The target is a Rieske domain-containing protein from Bacteria, possibly one domain of a longer chain. Rieske domains are best known for holding an iron-sulfur cluster in electron-transfer proteins. The binder is a 75-residue helical minibinder.

Target sequence: MSVDVGALDDFVVGEPRQLHVADKVLVGVRIDDEVFVLDDRCSHEEFPLSEGTVDLYSCEIECARHGAMFRLRDGEPMSLPATKPVGYYEVAIRDGRVEVFVP

Starting binder sequence: VDIRAIVRAARRLQRALRAGDEGVVPEMAPVLRQFRQALRELERAGSPEYPRYERAYRAFRAEYVPAFKRLRAAQ

In silico complex, binder last:
């Protein structure tokens, strides 16, 4: 099922945005005209990724707690201390709206 | 933030990694983080040195990522 989480134009490029989708807390990140959505919990210490920093060049998000990096497209860890991925979610953009697919 | 000290630390770790000491990989992660923090400060300040240090950071990261992946695969 998909949930509309807002207009693409409301997402500021490179600025993480916390999303509440059903009973999940997620983070959305816009890069160009794409949006990536992950669980809003770093796999290392469950700190909110939405409080972190985006590296637009590598398409990664840095957890603010200990600097773990995760790849936005699939949640894979890209640096210590994280060694486990975070959940990622399929996104569609239709008619300028961002839709997140949750199981 | 002392970007020159960060670069010296990064170069030391790069040399050790190139010499085969993959035990330095855990030390590289906090240096990468310090580098990112310093780059954000340089960018905010509009420093003309930002592009130079940004390239140095990318070179250091480019060596770290494969080494990190080898570390994970060896677990």
């Amino acid at each position: 099922m998909s949930v509309d989480v807002g207009a693409l134009d409301d997402f500021v490029v490179g600025e993480p945005r916390q999303l509440h989708v059903a009973d999940k807390v997620l983070v959305g990140v816009r890069i160009d005209d794409e949006v990536f959505v992950l669980d809003d919990r770093c796999s290392h210490e469950e700190f909110p990724l939405s409080e972190g920093t985006v590296d637009l060049y590598s398409c990664e998000i840095e957890c603010a707690r200990h600097g773990a990096m995760f790849r936005l497209r699939d949640g894979e860890p890209m640096s210590l201390p994280a060694t486990k991925p975070v959940g990622y979610y399929e996104v569609a953009i239709r008619d300028g709206r961002v839709e997140v697919f949750v199981p | 933030v002392d970007i020159r000290a960060i670069v010296r630390a990064a170069r030391r770790l790069q040399r050790a990694l190139r010499a085969g000491d993959e035990g330095v990989v855990p030390e590289m992660a906090p240096v990468l983080r310090q580098f990112r923090q310093a780059l954000r400060e340089l960018e905010r300040a509009g420093s003309p040195e930002y592009p130079r240090y940004e390239r140095a950071y990318r070179a250091f990261r480019a060596e770290y990522v494969p080494a990190f992946k080898r570390l994970r695969a060896a677990q």

The site on the target combines two kinds of surface. Its strands present acidic side chains, Asp55, Glu60 and Glu62, with Met69 and Arg71 nearby. Its loops add a less polar stretch, Pro77, Met78, Ser79 and Leu80, with Glu76 beside it.

The starting binder meets this site with helices 2 and 3. On helix 2, its Arg33, Arg36 and Arg40 all form salt bridges with target Glu62, while its Pro26 and Ala29 lie against target Leu80. On helix 3, its Arg58, Arg61 and Arg72 pair with target Asp55, Glu60 and Glu76 respectively. Its Tyr64 and Phe68 cover the loop from Pro77 to Leu80, and its Lys69 sits close to target Arg71, a pairing of like charges.

Structures and outcomes alike are computed; no experiment has tested any of them. Each round is compared with the running best, the design that carries every mutation accepted so far.

## Round 1: p.Leu32Tyr

The mutation p.Leu32Tyr, on helix 2, brings a predicted loss, and the starting design stays the running best. Leu32 has no lasting contact with the target. Tyr32 does reach target Ser79, and the binder's Tyr64 gains a hydrogen bond to the same serine. In the same model, however, the binder's Arg58 loses its salt bridge with target Asp55. Giving up a charged pairing for contacts around one small serine may be a poor exchange.

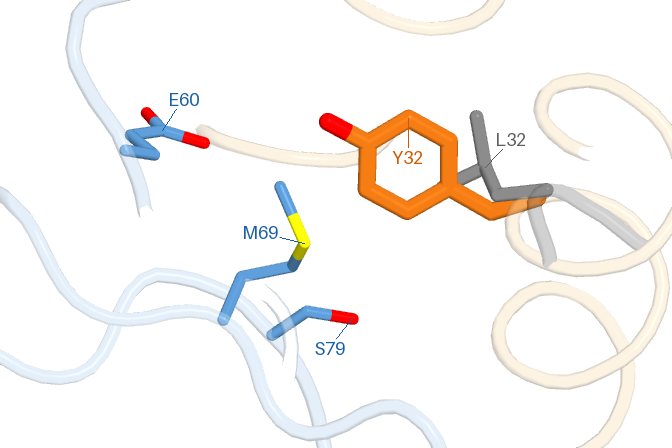
The binder mutation p.Leu32Tyr, with the old side chain in gray, the new one in orange and target residues Glu60, Met69 and Ser79 in blue. Throughout, dashed lines are the polar contacts of just the one model drawn; the description keeps to bonds found in a majority of the models.

## Round 2: p.Arg61Glu

With p.Arg61Glu on helix 3, computed binding goes down sharply, and the mutation is dropped. Arg61 forms a salt bridge with target Glu60. The variant is no longer placed with confidence, so its own contacts cannot be read. The likely reason is charge: glutamate puts a negative group where the target already has one, turning attraction into repulsion.

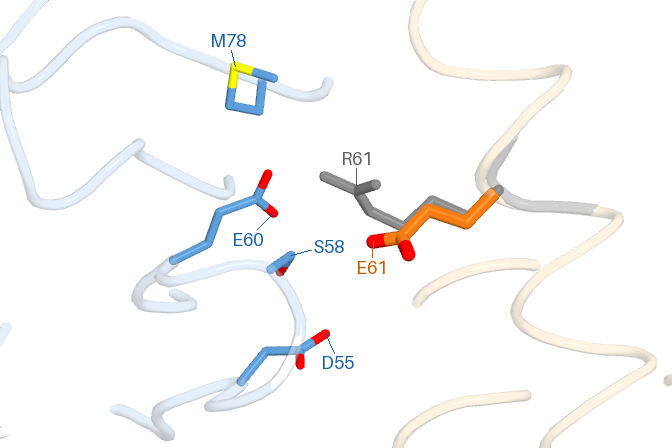
The binder mutation p.Arg61Glu, laid onto the earlier design's pose, near target residues Asp55, Ser58, Glu60 and Met78.

## Round 3: p.Arg61Gly

The mutation p.Arg61Gly is far inferior by the score, and Arg61 is kept. This time the charge is removed rather than reversed. Glycine has no side chain with which to answer target Glu60, and again the model gives no dependable placement of the binder. The result suggests that the arginine contributes something here, beyond merely avoiding a clash of charges.

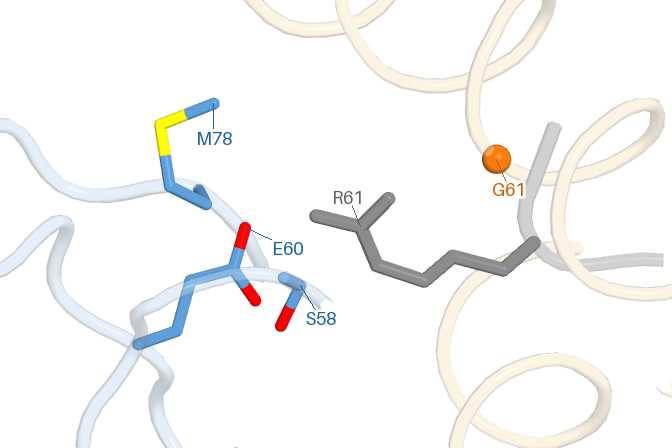
The binder mutation p.Arg61Gly, near target residues Ser58, Glu60 and Met78.

## Round 4: p.Arg58Phe

Replacing another helix 3 arginine, p.Arg58Phe leads to a large predicted loss, and the running best is unchanged. Arg58 pairs with target Asp55 and also lies against target Tyr57. Phenylalanine could in principle suit the tyrosine, but it has no polar group to offer the aspartate, which may be why the change fails. Its actual contacts remain unknown, because the predicted position of the binder is unreliable.

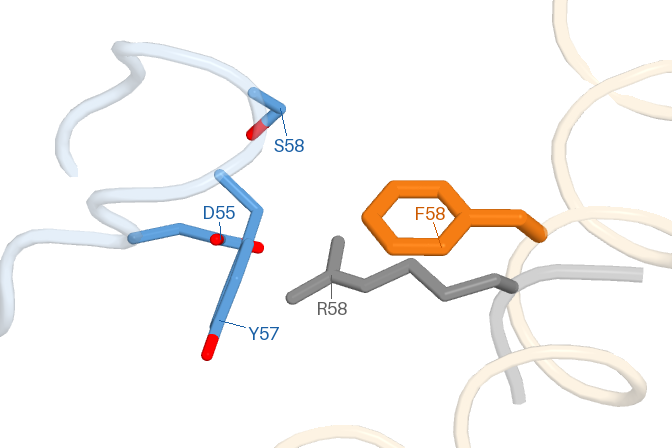
The binder mutation p.Arg58Phe, near target residues Asp55, Tyr57 and Ser58.

## Round 5: p.Glu43Lys

Computed binding goes up with p.Glu43Lys on helix 2, and the mutation is carried forward. Neither Glu43 nor Lys43 has a lasting contact with the target. The change swaps a negative side chain for a positive one, but the contacts do not show how that helps.

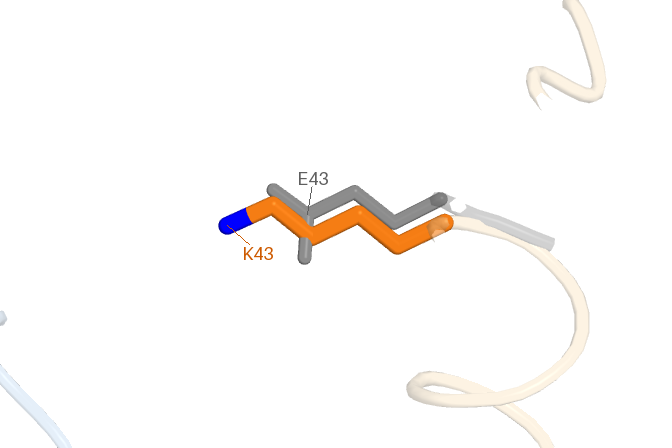
The binder mutation p.Glu43Lys, with no target residue close enough to be drawn.

## Round 6: p.Asp2Ser + p.Val25Leu

Together, p.Asp2Ser and p.Val25Leu give a predicted gain, and both join the running best. Residue 2 lies in a loop and stays away from the target before and after. Residue 25, on helix 2, has no steady contact as valine but grazes target Leu80 as leucine. The longer nonpolar side chain may add a little to the cover over Leu80. Since the two mutations are tested only as a pair, neither can be credited alone.

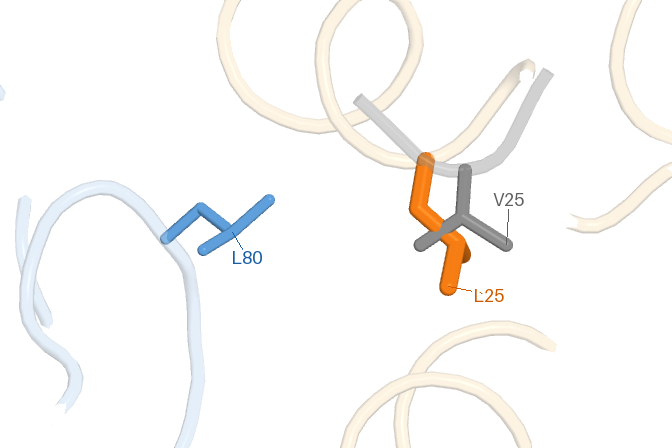
The binder mutation p.Val25Leu, near target residue Leu80.

## Round 7: p.Arg40Met

The mutation p.Arg40Met, on helix 2, is far inferior by the score and is not kept. Arg40 is one of three binder arginines that pair with target Glu62. Methionine is long but uncharged, so it cannot continue that pairing, and the predicted complex loses its confident arrangement. The size of the loss suggests that the other two arginines do not make up for this one.

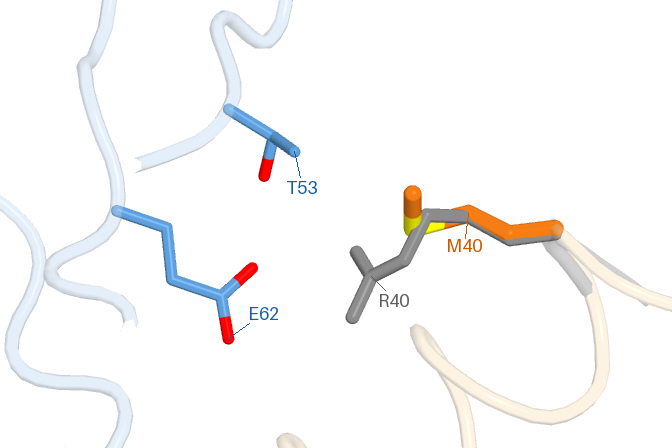
The binder mutation p.Arg40Met, laid onto the earlier design's pose, near target residues Thr53 and Glu62.

## Round 8: p.Leu32Tyr

Tried again, now alongside Ser2, Leu25 and Lys43, p.Leu32Tyr once more brings a predicted loss, and Leu32 stays. Tyr32 again lies against target Ser79, and the binder's Arg40 gains contact with target Thr53. No loss of contact accompanies these gains, so the contacts do not explain the result. They do show that an added touch on the target need not improve a design.

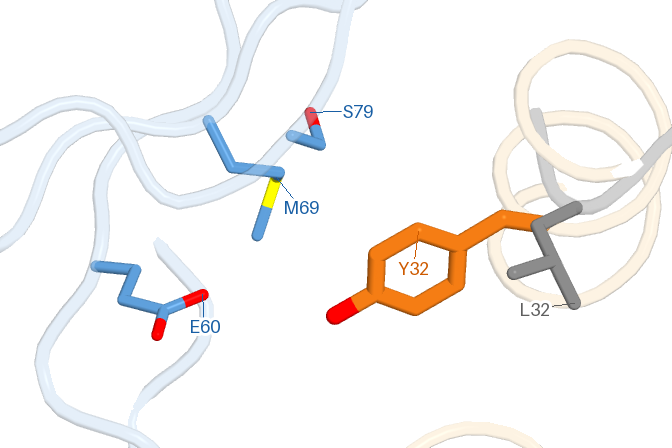
The binder mutation p.Leu32Tyr in the updated design, near target residues Glu60, Met69 and Ser79.

## Round 9: p.Glu54Thr

For p.Glu54Thr, at a helix 3 position, computed binding goes down, and the running best keeps its glutamate. Neither side chain has a steady contact with the target. The cause therefore lies outside the listed contacts, and nothing in them identifies it.

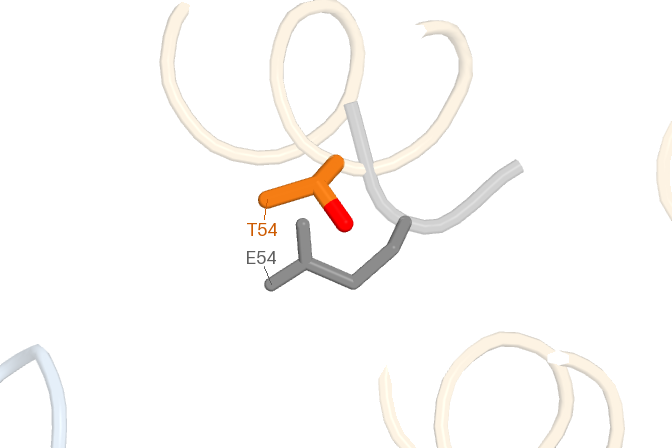
The binder mutation p.Glu54Thr, with no target residue close enough to be drawn.

## Round 10: p.Leu25Ile + p.Tyr64Met

The pair p.Leu25Ile and p.Tyr64Met produces a large predicted loss, and neither mutation is kept. Leu25 only grazes target Leu80. Tyr64, on helix 3, does more: it lies against target Ser79 and its side chain forms a hydrogen bond to the backbone of target Leu80. Methionine lacks the hydroxyl group of tyrosine, so losing that bond is a plausible cause. The pair does not separate the two effects, and the variant's placement is too uncertain to show new contacts.

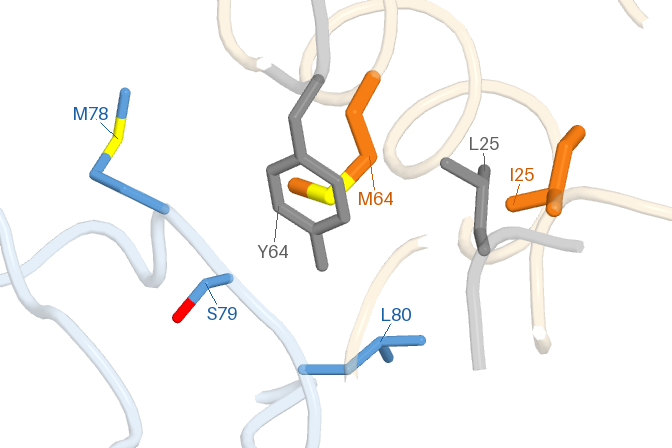
The binder mutations p.Leu25Ile and p.Tyr64Met, near target residues Met78, Ser79 and Leu80.

## Round 11: p.Leu71Gln

The single mutation p.Leu71Gln, on helix 3, is far inferior by the score, so Leu71 remains. In the running best, this leucine rests against target Leu80. Gln71 has no lasting contact there. A polar amide is probably a poor partner for a nonpolar leucine, and here the loss of contact and the loss in computed binding agree.

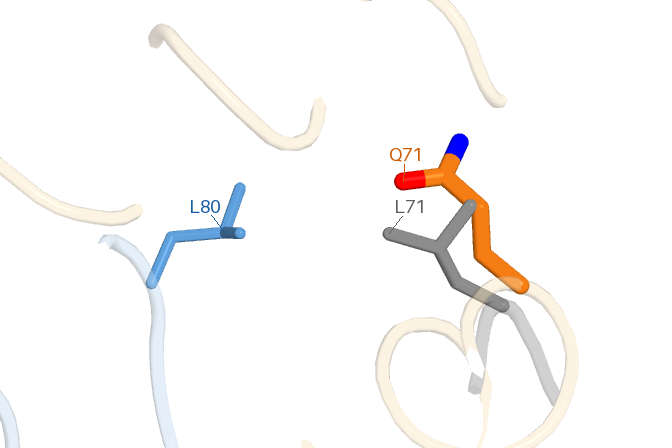
The binder mutation p.Leu71Gln, near target residue Leu80.

## Round 12: p.Leu25His + p.Lys69Trp

With p.Leu25His and p.Lys69Trp combined, computed binding goes down sharply, and both are set aside. His25 makes firmer contact with target Leu80 than Leu25 did. Trp69 keeps the contact with target Met78, adds one with target Glu76 and removes the like charge near target Arg71. Yet the binder's Ala29 loses its contact with target Leu80. The bulkier side chains may disturb the fit around them, though the pair cannot show which mutation is responsible.

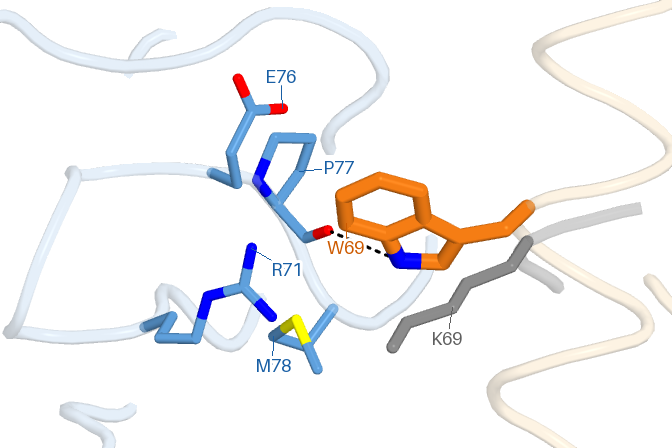
The binder mutation p.Lys69Trp, near target residues Arg71, Glu76, Pro77 and Met78.

## Round 13: p.Leu25Gln + p.Arg58Gly

The combination p.Leu25Gln and p.Arg58Gly also gives a large predicted loss, leaving the running best as it was. Gln25 still grazes target Leu80, much as Leu25 did. Gly58, by contrast, loses both the salt bridge with target Asp55 and the contact with target Tyr57, and the binder's Arg36 no longer lies against target Glu62. Loss of the side chain at position 58 is the more visible change, but the effect of Gln25 is not isolated.

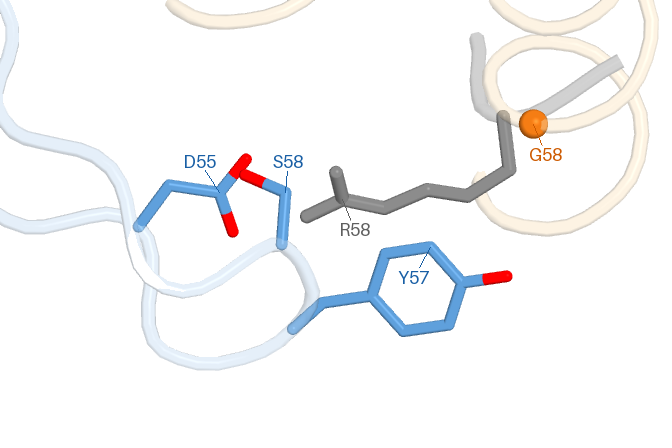
The binder mutation p.Arg58Gly, near target residues Asp55, Tyr57 and Ser58.

## Round 14: p.Pro30Ile + p.Arg58Tyr + p.Phe60Ile + p.Leu71Met

These four mutations, p.Pro30Ile, p.Arg58Tyr, p.Phe60Ile and p.Leu71Met, are superior by the score as a group, and all are carried forward. Tyr58 exchanges the salt bridge with target Asp55 for a hydrogen bond, and it lies against both Asp55 and target Tyr57. Tyrosine may suit this spot because it joins an aromatic ring to a polar hydroxyl, which phenylalanine lacks. Met71 keeps the nonpolar contact with target Leu80. Residues 30 and 60 have no steady target contact in either form. The gain belongs to the group, and no single mutation can claim it.

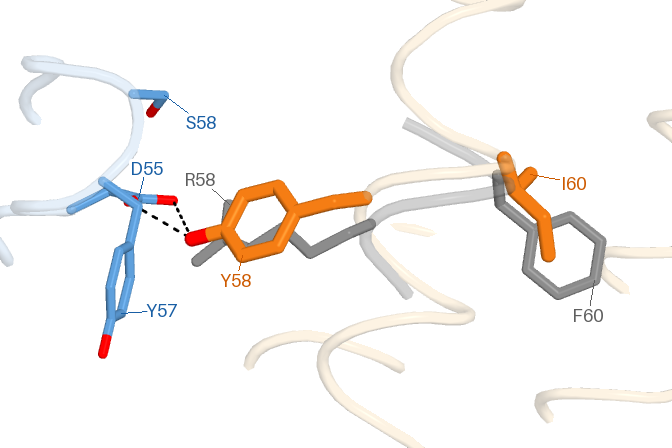
The binder mutations p.Arg58Tyr and p.Phe60Ile, near target residues Asp55, Tyr57 and Ser58.

## Round 15: p.Arg36Asn + p.Arg40Gln + p.Glu54Trp + p.Phe68Val

Changing four positions at once, p.Arg36Asn, p.Arg40Gln, p.Glu54Trp and p.Phe68Val bring a large predicted loss, and all are rejected. Arg36 and Arg40 both pair with target Glu62, and Arg36 also bonds to the backbone of target Gly67. Phe68 covers target residues Pro77 to Leu80. The replacements remove two positive charges and shrink a large aromatic side chain, which may together explain why the model loses a reliable pose. Glu54 has no steady contact to lose, and the share of each mutation is unknown.

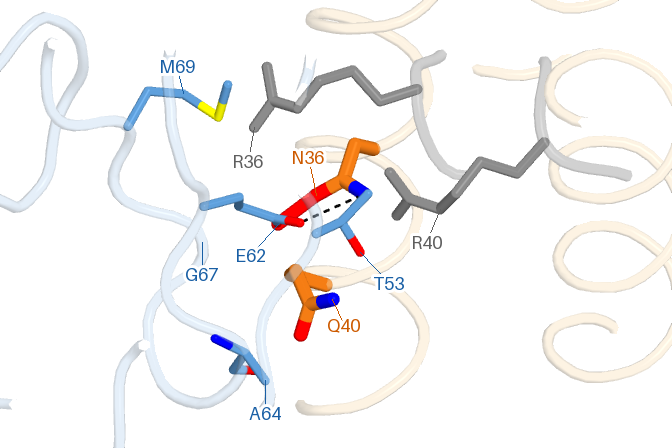
The binder mutations p.Arg36Asn and p.Arg40Gln, near target residues Thr53, Glu62, Ala64, Gly67 and Met69.

## Round 16: p.Leu32Tyr + p.Ala56Ile

The pair p.Leu32Tyr and p.Ala56Ile is inferior by the score, and the running best does not change. Tyr32 no longer reaches target Ser79 in this background, and neither Ala56 nor Ile56, on helix 3, has a steady target contact. The contacts offer no explanation, although Tyr32 has also fared poorly alone.

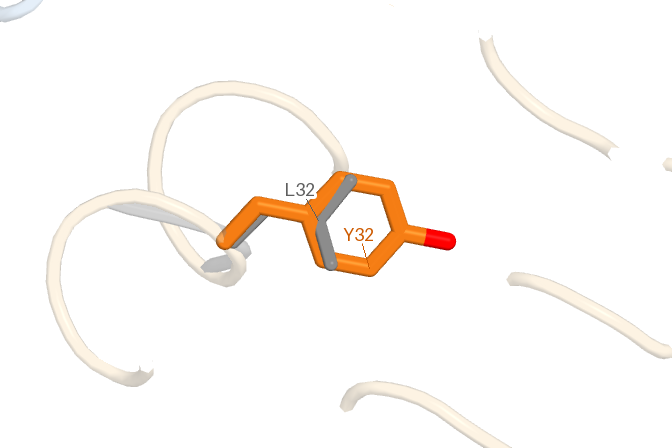
The binder mutation p.Leu32Tyr in combination with p.Ala56Ile, with no target residue close enough to be drawn.

## Round 17: p.Leu32Tyr + p.Glu41Arg

Computed binding goes down for p.Leu32Tyr with p.Glu41Arg, and neither is accepted. Both positions are on helix 2, and both lack lasting target contact before and after. Arg41 adds positive charge without finding a partner on the target. The reason for the loss is not visible at the interface.

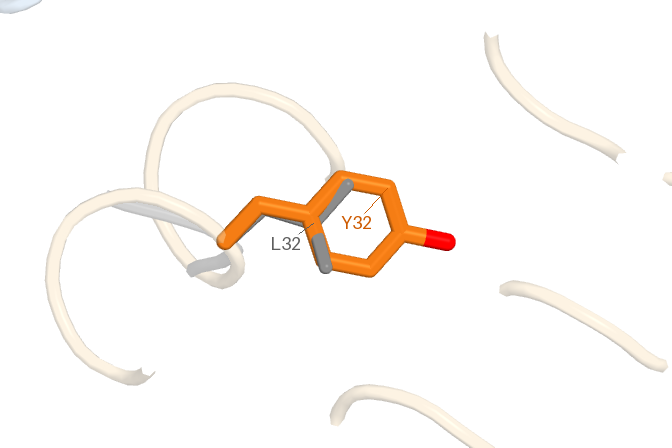
The binder mutation p.Leu32Tyr in combination with p.Glu41Arg, with no target residue close enough to be drawn.

## Round 18: p.Ala29Arg + p.Tyr57Gln + p.Tyr58Lys + p.Arg61Gln

The group p.Ala29Arg, p.Tyr57Gln, p.Tyr58Lys and p.Arg61Gln causes a large predicted loss, and the running best stands. Ala29 touches target Leu80, the binder's Tyr57 grazes target Met69, and Tyr58 holds target Asp55 and Tyr57. Arg61 pairs with target Glu60 and also bonds to the backbone of target Met78. Glutamine at 61 is polar but uncharged, so it cannot keep the salt bridge. That may contribute, but the binder's placement is uncertain and the four effects cannot be separated.

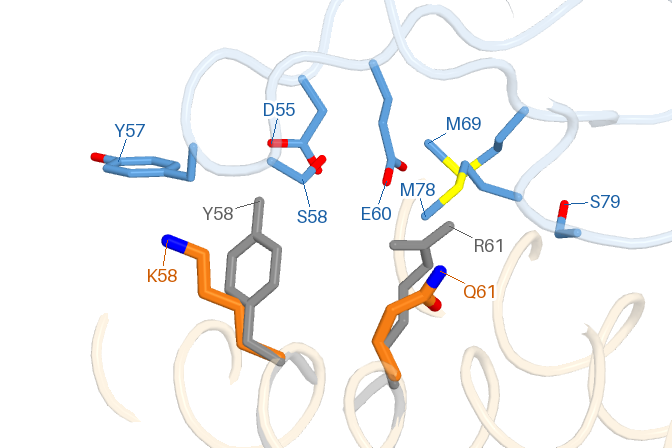
The binder mutations p.Tyr58Lys and p.Arg61Gln, laid onto the earlier design's pose, near target residues Asp55, Tyr57, Ser58, Glu60, Met69, Met78 and Ser79.

## Final design

The best design overall is the one reached in Round 14. It differs from the start by p.Asp2Ser, p.Val25Leu, p.Pro30Ile, p.Glu43Lys, p.Arg58Tyr, p.Phe60Ile and p.Leu71Met, and its predicted gain over the start is large.

Final binder sequence: VSIRAIVRAARRLQRALRAGDEGVLPEMAIVLRQFRQALRELKRAGSPEYPRYERAYYAIRAEYVPAFKRMRAAQ

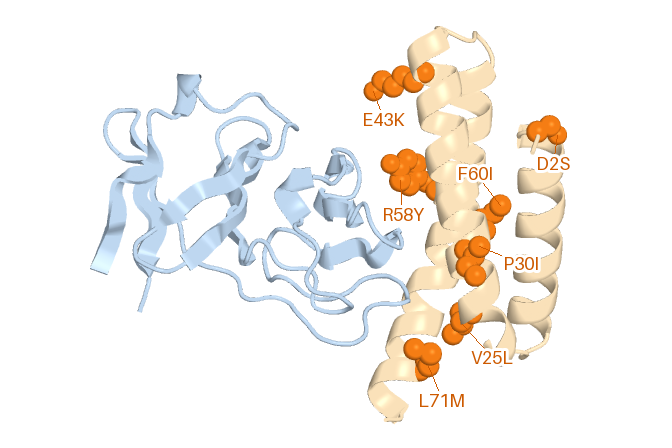
The whole final complex, with the target in pale blue, the binder in pale orange and the side chains that differ from the start as orange spheres.

## What this target wants from a binder

The predictions favor positive side chains facing the target's acidic strands. Arginine at binder position 61, opposite target Glu60, has the clearest support: glutamate and glycine each fail badly there alone. Arginine at 40, opposite target Glu62, is supported by the single change to methionine. Arg36 makes similar contacts, but it is tested only within a group. Arg33 and Arg72 also form salt bridges, with target Glu62 and Glu76, yet neither is ever varied.

Position 58 needs a side chain that can engage both target Asp55 and Tyr57. Arginine and tyrosine both do so, and tyrosine belongs to the best design, though its gain came with three other mutations. Phenylalanine alone is strongly disfavored, while glycine and lysine appear only in losing combinations.

Around target Leu80, the predictions favor nonpolar contact. Position 71 accepts leucine or methionine but not glutamine. Tyr64 and Phe68 appear well suited to the neighboring loop, with the caution that both were changed only alongside other residues. Leucine at 25 is a reasonable choice on the same terms.

Extra bulk is no sure route to improvement: tyrosine at 32 loses in every round, with or without a target contact. Positions away from the interface matter too, as Lys43 helps and Thr54 hurts for reasons the contacts do not reveal. The safest course the predictions suggest is to keep the arginines and the nonpolar cover over Leu80, and to test distant changes one at a time.